The target is glycerol-3-phosphate dehydrogenase [NAD(P)+] (gpsA) from Methanothermobacter thermautotrophicus.

Target sequence: MMVTVIGAGSFGTAIAQVLSWNAEMVRLMARRSEVVENINRTRENSAYHPGVKLRDNIEATLMDGSVLEESEYVFMAVPSGNLRSIVRSMNSSLEDKKIVSCIKGIEHPGLKTMSSVIREETGSRTVFSISGPNFADELIRGMTSGITVGASTRYAREIAGLLKSPRIILDHSENVEGVEFCGILKNVYAVAMGILDGQITGENHRHSLLTLCFREMNLILNEMGYGELHDRFCGFGDFLLTSTTDKSRNRTLGLMLGKKMRLSEDSTITIESLRSIRAIRELTEGLELPVLEMVYQTMQEPENVNLYIREFQERISRPEF

Starting minibinder: SEKEKIVEEFRKRMREARKLLYEAAETGDREQAEELIEEAWEIAEEARDYAEELGDPKLERRAWEMEYEIAYTHFEIAEEFGDKEQARKSWRIFRKAYRQIRELR

The two are predicted to dock like this:
């Protein structure tokens, strides 16, 4: 089976390596010819994974819809902000493909999941998702990783066959968009944990706050009809990974905010985080979400983080029983 | 009634501004995007004026949310085209709109 991965960044290259163990050939589409040449000549993507040798059945190409003709499955691993334009540039080449989104983002305006963007632009009815605790540098090196497959059962089995490895642990949900929302929500709460870790110490406190964050995440999932996902790799697993490790960019952003460290207002990570937080607030209007509110207030007015943390602490210290 | 007519004018402007905003985000042409954004601003300000005339805090909040979305979209367009001055301006407007939304809770 031929498989194409669109997007040769950190995760796209990692997932291409995973797929290469089961597919006859993997085509990896990159925007830049120097990346294509680096992979094809040296079996490396040095910009993203220095020193990692890619398997011989991975072939890099430029973005070109014509090379999709031979592929049954297409994995999308481009930045969320670029997804719509990239899908349009492929035009009808994607219409009859089985498309798996690996993207943990939401389109704004319109509050659209990546799978929704793909369906709108292609008309395809076979659009799926994967998500989980998968740092790309660990995934590409064959370290143990859990992945949730968001697809109907038939297609979930096919996707599982493509991802099969002794070190890949799979679970499944038919809620394609639910899997995607888990990926969006965990980033919001990773920022929250970073902010709180920046001012509050102690393992009892930290784990109590992790519980409150996860509880809010579950309230949101339940409100949206995705409550069954809370204990999947895309849910608890990815939340725990991104909220507790120094490798998480969102937790690091939160930590800088909580320590009142200077941030550029033009920072891409700051802008992307605020976009996601705003989208989630719009989708959850009517729910009482004190952690989310604290994050939102802090992101809007970082100089006031001490006040927002104090208000949050006062709010959560009142018994609700 | 007269209030019902004002609410309908508000809703019409909100729909129109959102349509212009989506077109601005979709065009890929810098000059066209700027023109669509400017038009969306004019219509959103009209919607806010209607909401303030009615004195309805929910509609005032929705009008500020539209201005919030326009400013954020304009920021993204400015970033895409490397216009740092416009990006900073749009970010400041975005933050001011958020403060107004917060005060209307």
């Amino acid at each position: 089976m031929m498989v194409t991965v669109i997007g040769a960044g950190s995760f796209g290259t990692a997932i291409a390596q995973v797929l290469s163990w089961n597919a006859e050939m993997v085509r990896l589409m990159a925007r830049r010819s120097e990346v294509v040449e680096n992979i094809n000549r040296t079996r490396e993507n040095s910009a993203y994974h220095p020193g990692v040798k890619l398997r011989d059945n991975i072939e890099a190409t430029l973005m070109d819809g014509s090379v999709l003709e031979e592929s049954e499955y297409v994995f999308m691993a481009v930045p969320s902000g670029n997804l719509r334009s990239i899908v349009r540039s492929m035009n009808s080449s994607l219409e009859d493909k089985k498309i798996v989104s690996c993207i943990k983002g939401i389109e704004h305006p319109g509050l659209k999941t990546m799978s929704s963007v793909i369906r709108e632009e292609t008309g395809s009815r076979t659009v799926f998702s994967i998500s989980g605790p998968n740092f790309a540098d660990e995934l590409i090196r064959g370290m143990t990783s859990g992945i949730t497959v968001g697809a109907s059962t038939r297609y979930a089995r096919e996707i599982a066959g493509l991802l099969k490895s002794p070190r890949i642990i799979l679970d499944h949900s038919e809620n394609v968009e639910g899997v995607e929302f888990c990926g969006i929500l965990k980033n919001v709460y990773a920022v929250a944990m970073g902010i709180l870790d920046g001012q509050i110490t102690g393992e009892n406190h930290r784990h109590s706050l992790l519980t409150l964050c996860f509880r809010e995440m579950n309230l949101i999932l339940n409100e949206m009809g995705y409550g069954e996902l809370h204990d999947r790799f895309c849910g608890f697993g990815d939340f725990l990974l991104t909220s507790t490790t120094d490798k998480s960019r969102n937790r690091t952003l939160g930590l800088m905010l909580g320590k009142k460290m200077r941030l550029s207002e033009d920072s891409t990570i700051t802008i992307e985080s605020l976009r996601s937080i705003r989208a989630i607030r719009e989708l959850t209007e009517g729910l009482e979400l004190p952690v989310l509110e604290m994050v939102y207030q802090t992101m809007q007015e970082p100089e006031n983080v001490n006040l927002y943390i104090r208000e949050f602490q006062e709010r959560i210290s009142r018994p609700e029983f | 009634s007269e209030k019902e007519k004002i609410v309908e004018e508000f809703r019409k402007r909100m729909r129109e501004a959102r349509k212009l905003l989506y077109e601005a985000a979709e065009t890929g042409d810098r000059e066209q995007a700027e023109e669509l954004i400017e038009e969306a601003w004019e219509i959103a300000e009209e919607a806010r004026d209607y909401a303030e005339e009615l004195g309805d805090p929910k509609l005032e909040r929705r009008a500020w949310e539209m201005e919030y979305e326009i400013a954020y979209t304009h920021f993204e367009i400015a970033e895409e085209f490397g216009d740092k001055e416009q990006a900073r301006k749009s970010w400041r407007i975005f933050r001011k709109a958020y403060r107004q939304i917060r005060e209307l809770r």

All structures and binding changes here come from a model's prediction of each variant's interface, not from measurement.

## Mutant 1

What follows from changing binder tyrosine 22 to glutamate, glutamate 65 to tryptophan, tyrosine 68 to glutamate and tyrosine 98 to tryptophan?

Predicted binding stays equally poor. The model cannot reliably place either this mutant or the starting design, which remains the baseline.

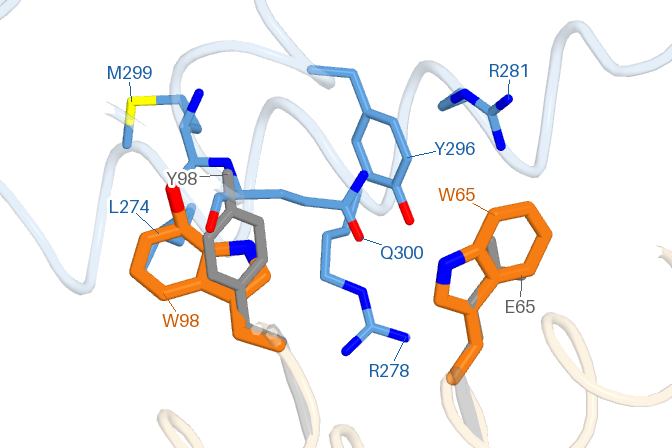
Binder tyrosine 98 and glutamate 65, each changed to tryptophan, near target Leu274, Arg278 and Tyr296, with old side chains gray, new ones orange and target residues blue. Dashes in these pictures mark polar contacts in a single prediction; only those that persist from model to model count as bonds in the text.

## Mutant 2

How does the binder fare with glutamate 65 to tryptophan and arginine 95 to tyrosine?

It is predicted to bind just as poorly. There is still no dependable pose to interpret, and the baseline stands.

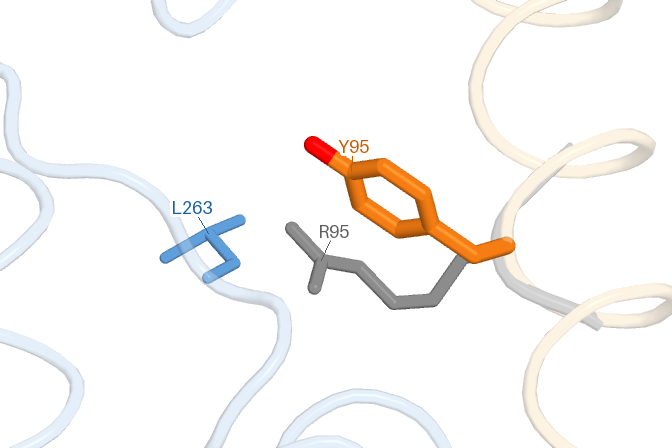
Binder arginine 95 to tyrosine, beside target Leu263.

## Mutant 3

What if the binder combines arginine 11 to glutamine, tyrosine 68 to glutamate, tyrosine 98 to tryptophan and arginine 105 to glutamate?

The modelled interaction is no stronger. Placement remains uncertain, and the mutations are dropped.

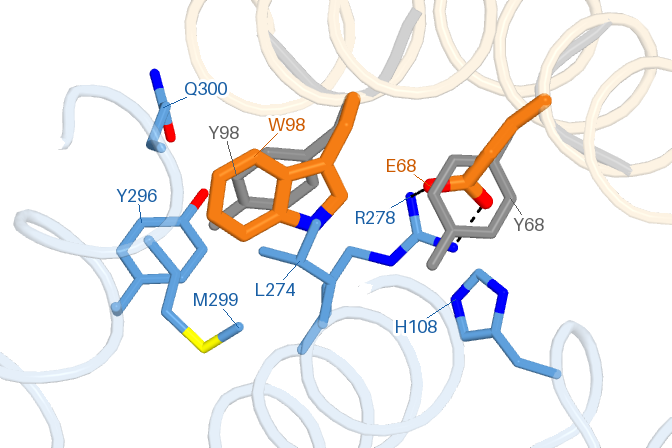
Binder tyrosine 98 to tryptophan and tyrosine 68 to glutamate, with target His108, Arg278 and Tyr296.

## Mutant 4

What does changing binder glutamate 80 to tryptophan do?

It leaves predicted binding as poor as before. This large ring on helix 3 brings no settled pose, so the starting design stays.

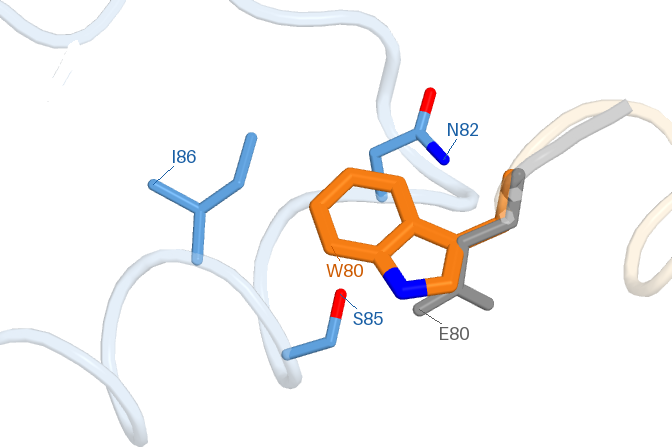
Binder glutamate 80 to tryptophan, near target Asn82, Ser85 and Ile86.

## Mutant 5

What comes of changing binder glutamate 65 to tryptophan, arginine 95 to tyrosine and arginine 105 to glutamate?

Again the prediction is equally poor. The binder's position is unresolved, and nothing is carried forward.

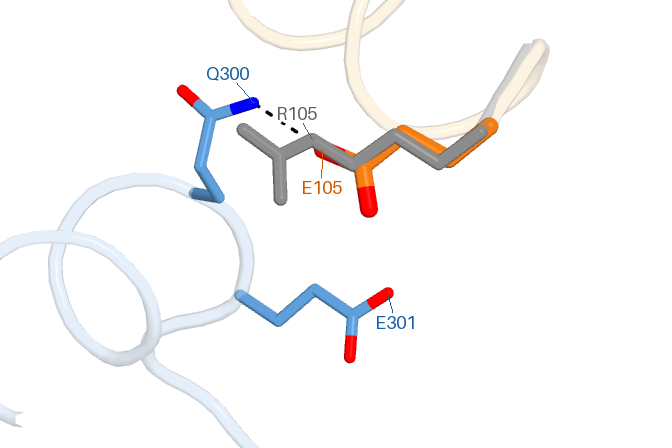
Binder arginine 105 to glutamate, near target Gln300 and Glu301.

## Mutant 6

What if the binder combines glutamate 65 to tryptophan, tyrosine 68 to glutamate, arginine 95 to tyrosine, lysine 96 to arginine and tyrosine 98 to tryptophan?

The modelled interaction gets far stronger, and this becomes the baseline. A well-defined pose appears. On binder helix 3, Trp65 hydrogen-bonds to target His108 and lies between the target's His108–Leu111 loop and its helical Arg278, Ala279 and Glu282. Binder Glu68 forms a salt bridge with target Arg278.

On binder helix 4, Trp98 nestles among target Leu274, Ile277, Arg278, Tyr296, Met299 and Gln300, while binder Tyr95 meets target Leu263 and Leu274. Both rings also hydrogen-bond to target backbone. Binder Arg96 makes no lasting contact.

Rings that cover nonpolar surface while offering a hydrogen bond plausibly suit this site. No single mutation earns the credit, however, and all except Arg96 also occur in the earlier, poorly placed mutants.

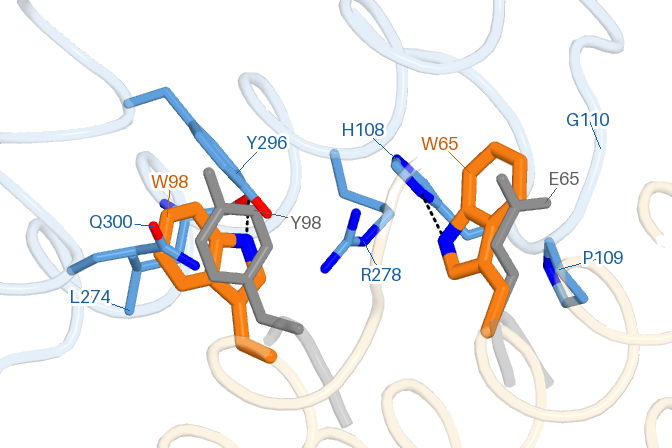
Binder tyrosine 98 and glutamate 65, each changed to tryptophan, with target His108, Pro109, Leu274 and Arg278.

## Mutant 7

What is the effect of binder arginine 105 to glutamate alone?

Predicted binding is about the same, so the baseline holds. At the binder's tail, Arg105 has no regular partner, whereas Glu105 forms salt bridges with target Arg278 and Arg281 and hydrogen-bonds to target Tyr296. Elsewhere, binder Arg18 loses its salt bridge to target Glu107 as other contacts form. The gains and the loss may offset each other.

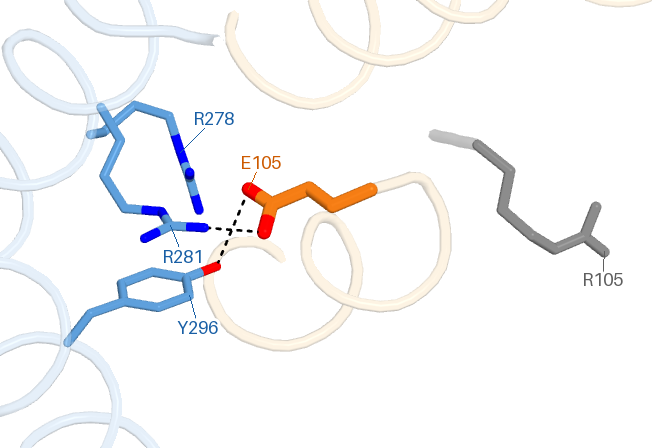
Binder arginine 105 to glutamate, with target Arg278, Arg281 and Tyr296.

## Mutant 8

What happens on changing binder tryptophan 65 to serine?

The mutant is predicted to bind worse, and Trp65 stays. Serine retains the hydrogen bond to target His108 but gives up the ring's broad contact with the target's loop and neighbouring helix. This suggests that tryptophan's bulk matters here, although polar contacts also shift elsewhere.

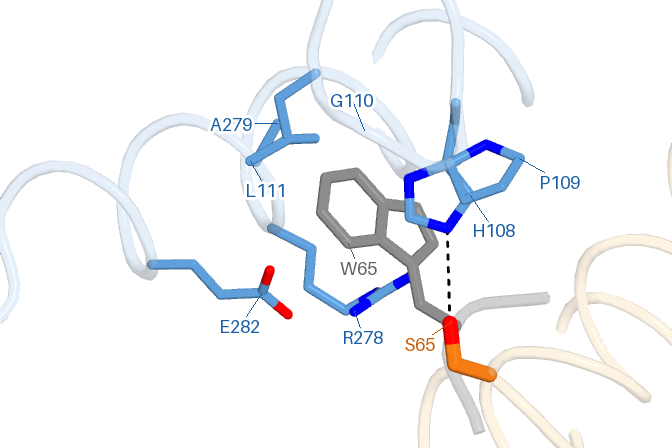
Binder tryptophan 65 to serine, with target His108–Leu111, Arg278, Ala279 and Glu282.

## Mutant 9

How does the binder respond to tyrosine 22 to glutamate plus arginine 105 to glutamate?

The pair is predicted to improve binding, and both join the baseline. On binder helix 1, Tyr22 rests against target Arg84 and hydrogen-bonds to target Glu107. Its replacement instead forms a salt bridge with target Arg88, despite lying near the similarly charged Glu107. Binder Glu105 again pairs with target Arg278 and Arg281, though close to target Glu282.

Since Glu105 alone changes little, Glu22 probably makes the difference, perhaps only in its company.

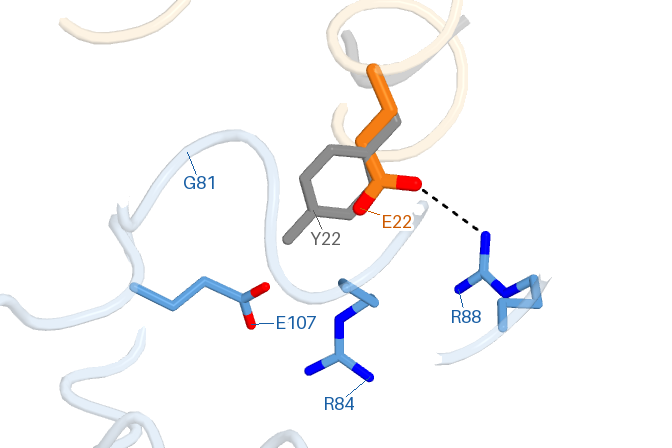
Binder tyrosine 22 to glutamate, with target Arg84, Arg88 and Glu107.

## Mutant 10

What does changing binder glutamate 45 to arginine do?

The modelled interaction gets weaker, so Glu45 is retained. Neither residue at this helix 2 position steadily touches the target, so local contacts do not explain the result. The effect may be indirect: among other shifts, binder Arg18 and Arg61 lose salt bridges to target Glu107 and Glu282, respectively.

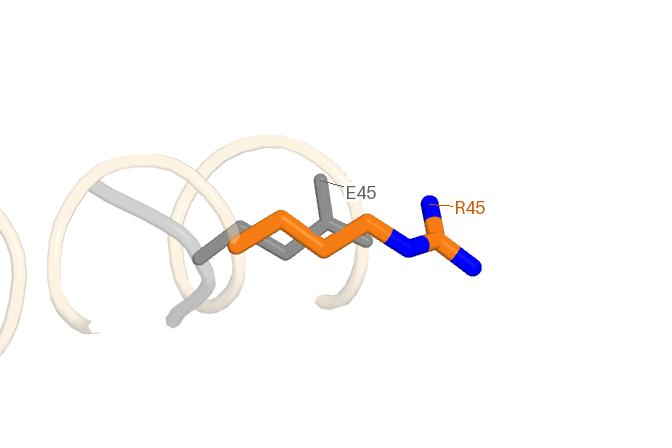
Binder glutamate 45 to arginine, with no target residue near enough to show.

## Mutant 11

What follows from changing binder tryptophan 91 to tyrosine?

Predicted binding hardly moves, and the baseline keeps Trp91. From binder helix 4, tryptophan spans target Leu263–Asp266, Thr270 and Ile271 and hydrogen-bonds to the backbone of target Ser267. Tyrosine keeps only the contacts with target Glu265, Thr270 and Ile271. A smaller ring may suffice, or new salt bridges elsewhere may compensate.

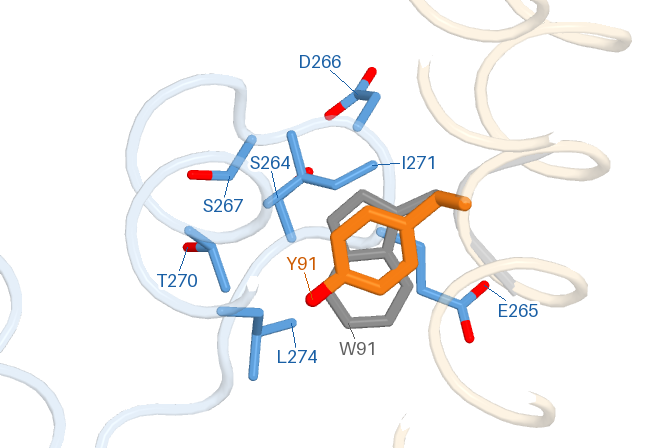
Binder tryptophan 91 to tyrosine, with target Ser264–Ser267, Thr270 and Ile271.

## Mutant 12

How does the binder fare with glutamate 79 to lysine?

It is predicted to bind slightly better, and Lys79 enters the baseline. On binder helix 3, Glu79 only grazes target Thr268, whereas lysine donates a hydrogen bond to the backbone of target Asp266. A positive charge may also suit this acidic loop.

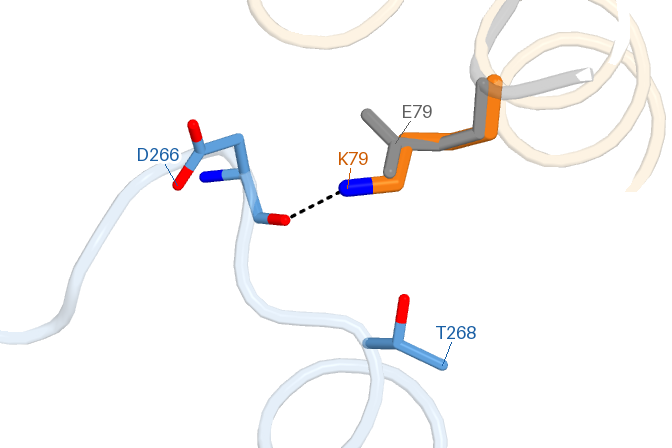
Binder glutamate 79 to lysine, with target Asp266 and Thr268.

## Mutant 13

What happens on changing binder phenylalanine 94 to tyrosine?

The modelled interaction gets far weaker, and the baseline is unchanged. Phe94, on binder helix 4, sits against target Ile271, Leu274 and Arg275. With tyrosine, the whole binder loses its reliable placement. The added hydroxyl probably lacks room or a hydrogen-bond partner in this largely nonpolar spot.

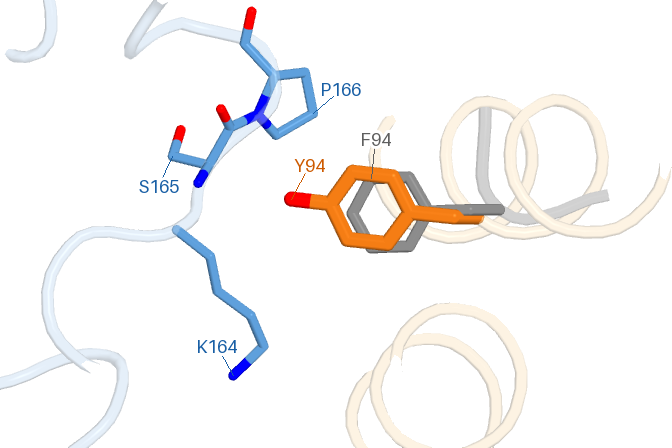
Binder phenylalanine 94 to tyrosine, with the old binder overlaid on the new pose near target Lys164, Ser165 and Pro166.

## Mutant 14

What if the binder combines glutamate 69 to leucine, tyrosine 72 to aspartate and alanine 87 to histidine?

Together they are predicted to impair binding severely, and none is kept. In the baseline's helix 3, Glu69 touches target His108 and Pro109 and forms a salt bridge with target Arg275, while binder Tyr72 covers target Ile271, Glu272 and Arg275. Ala87, on binder helix 4, just brushes target Glu265.

The mutant has no trustworthy pose. Losing the salt bridge, or replacing a ring with an acid beside target Glu272, could be responsible, but the three effects cannot be separated.

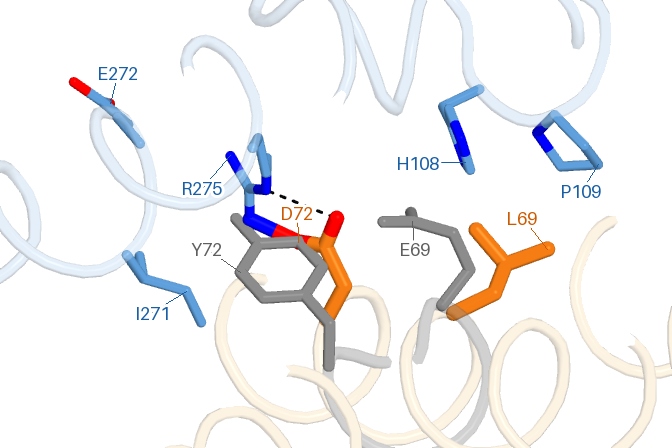
Binder tyrosine 72 to aspartate and glutamate 69 to leucine, with target His108, Ile271, Glu272 and Arg275.

## What the target favors

The best design is mutant 12, predicted to bind far better than the start. Its mutations give it Glu22, Trp65, Glu68, Lys79, Tyr95, Arg96, Trp98 and Glu105.

Final sequence: SEKEKIVEEFRKRMREARKLLEEAAETGDREQAEELIEEAWEIAEEARDYAEELGDPKLERRAWWMEEEIAYTHFEIAKEFGDKEQARKSWRIFYRAWRQIRELE

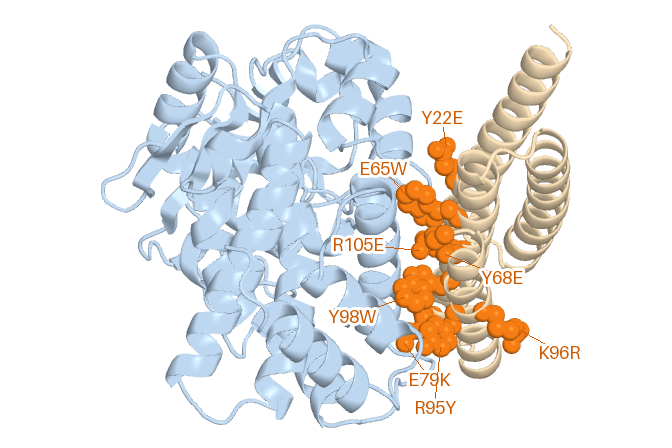
The final complex, with the target pale blue, the binder pale orange and side chains that differ from the start as orange spheres.

The predictions favor an aromatic face on binder helices 3 and 4. It places a bulky Trp65 by the target's His108 loop, and Tyr72, Phe94, Tyr95 and Trp98 along the target helix running through Ile271, Leu274 and Arg278. Binder position 91 accepts tryptophan or tyrosine.

Around these rings, they favor complementary charges: binder glutamates at 22, 68 and 69 facing target Arg88, Arg278 and Arg275, respectively, and, slightly, lysine at 79 beside the target's acidic loop. Binder Glu105 also finds target arginines but adds little alone.

They disfavor shrinking binder position 65 to serine, adding a hydroxyl at 94, placing arginine at 45 despite its lack of target contacts, and combining Leu69, Asp72 and His87.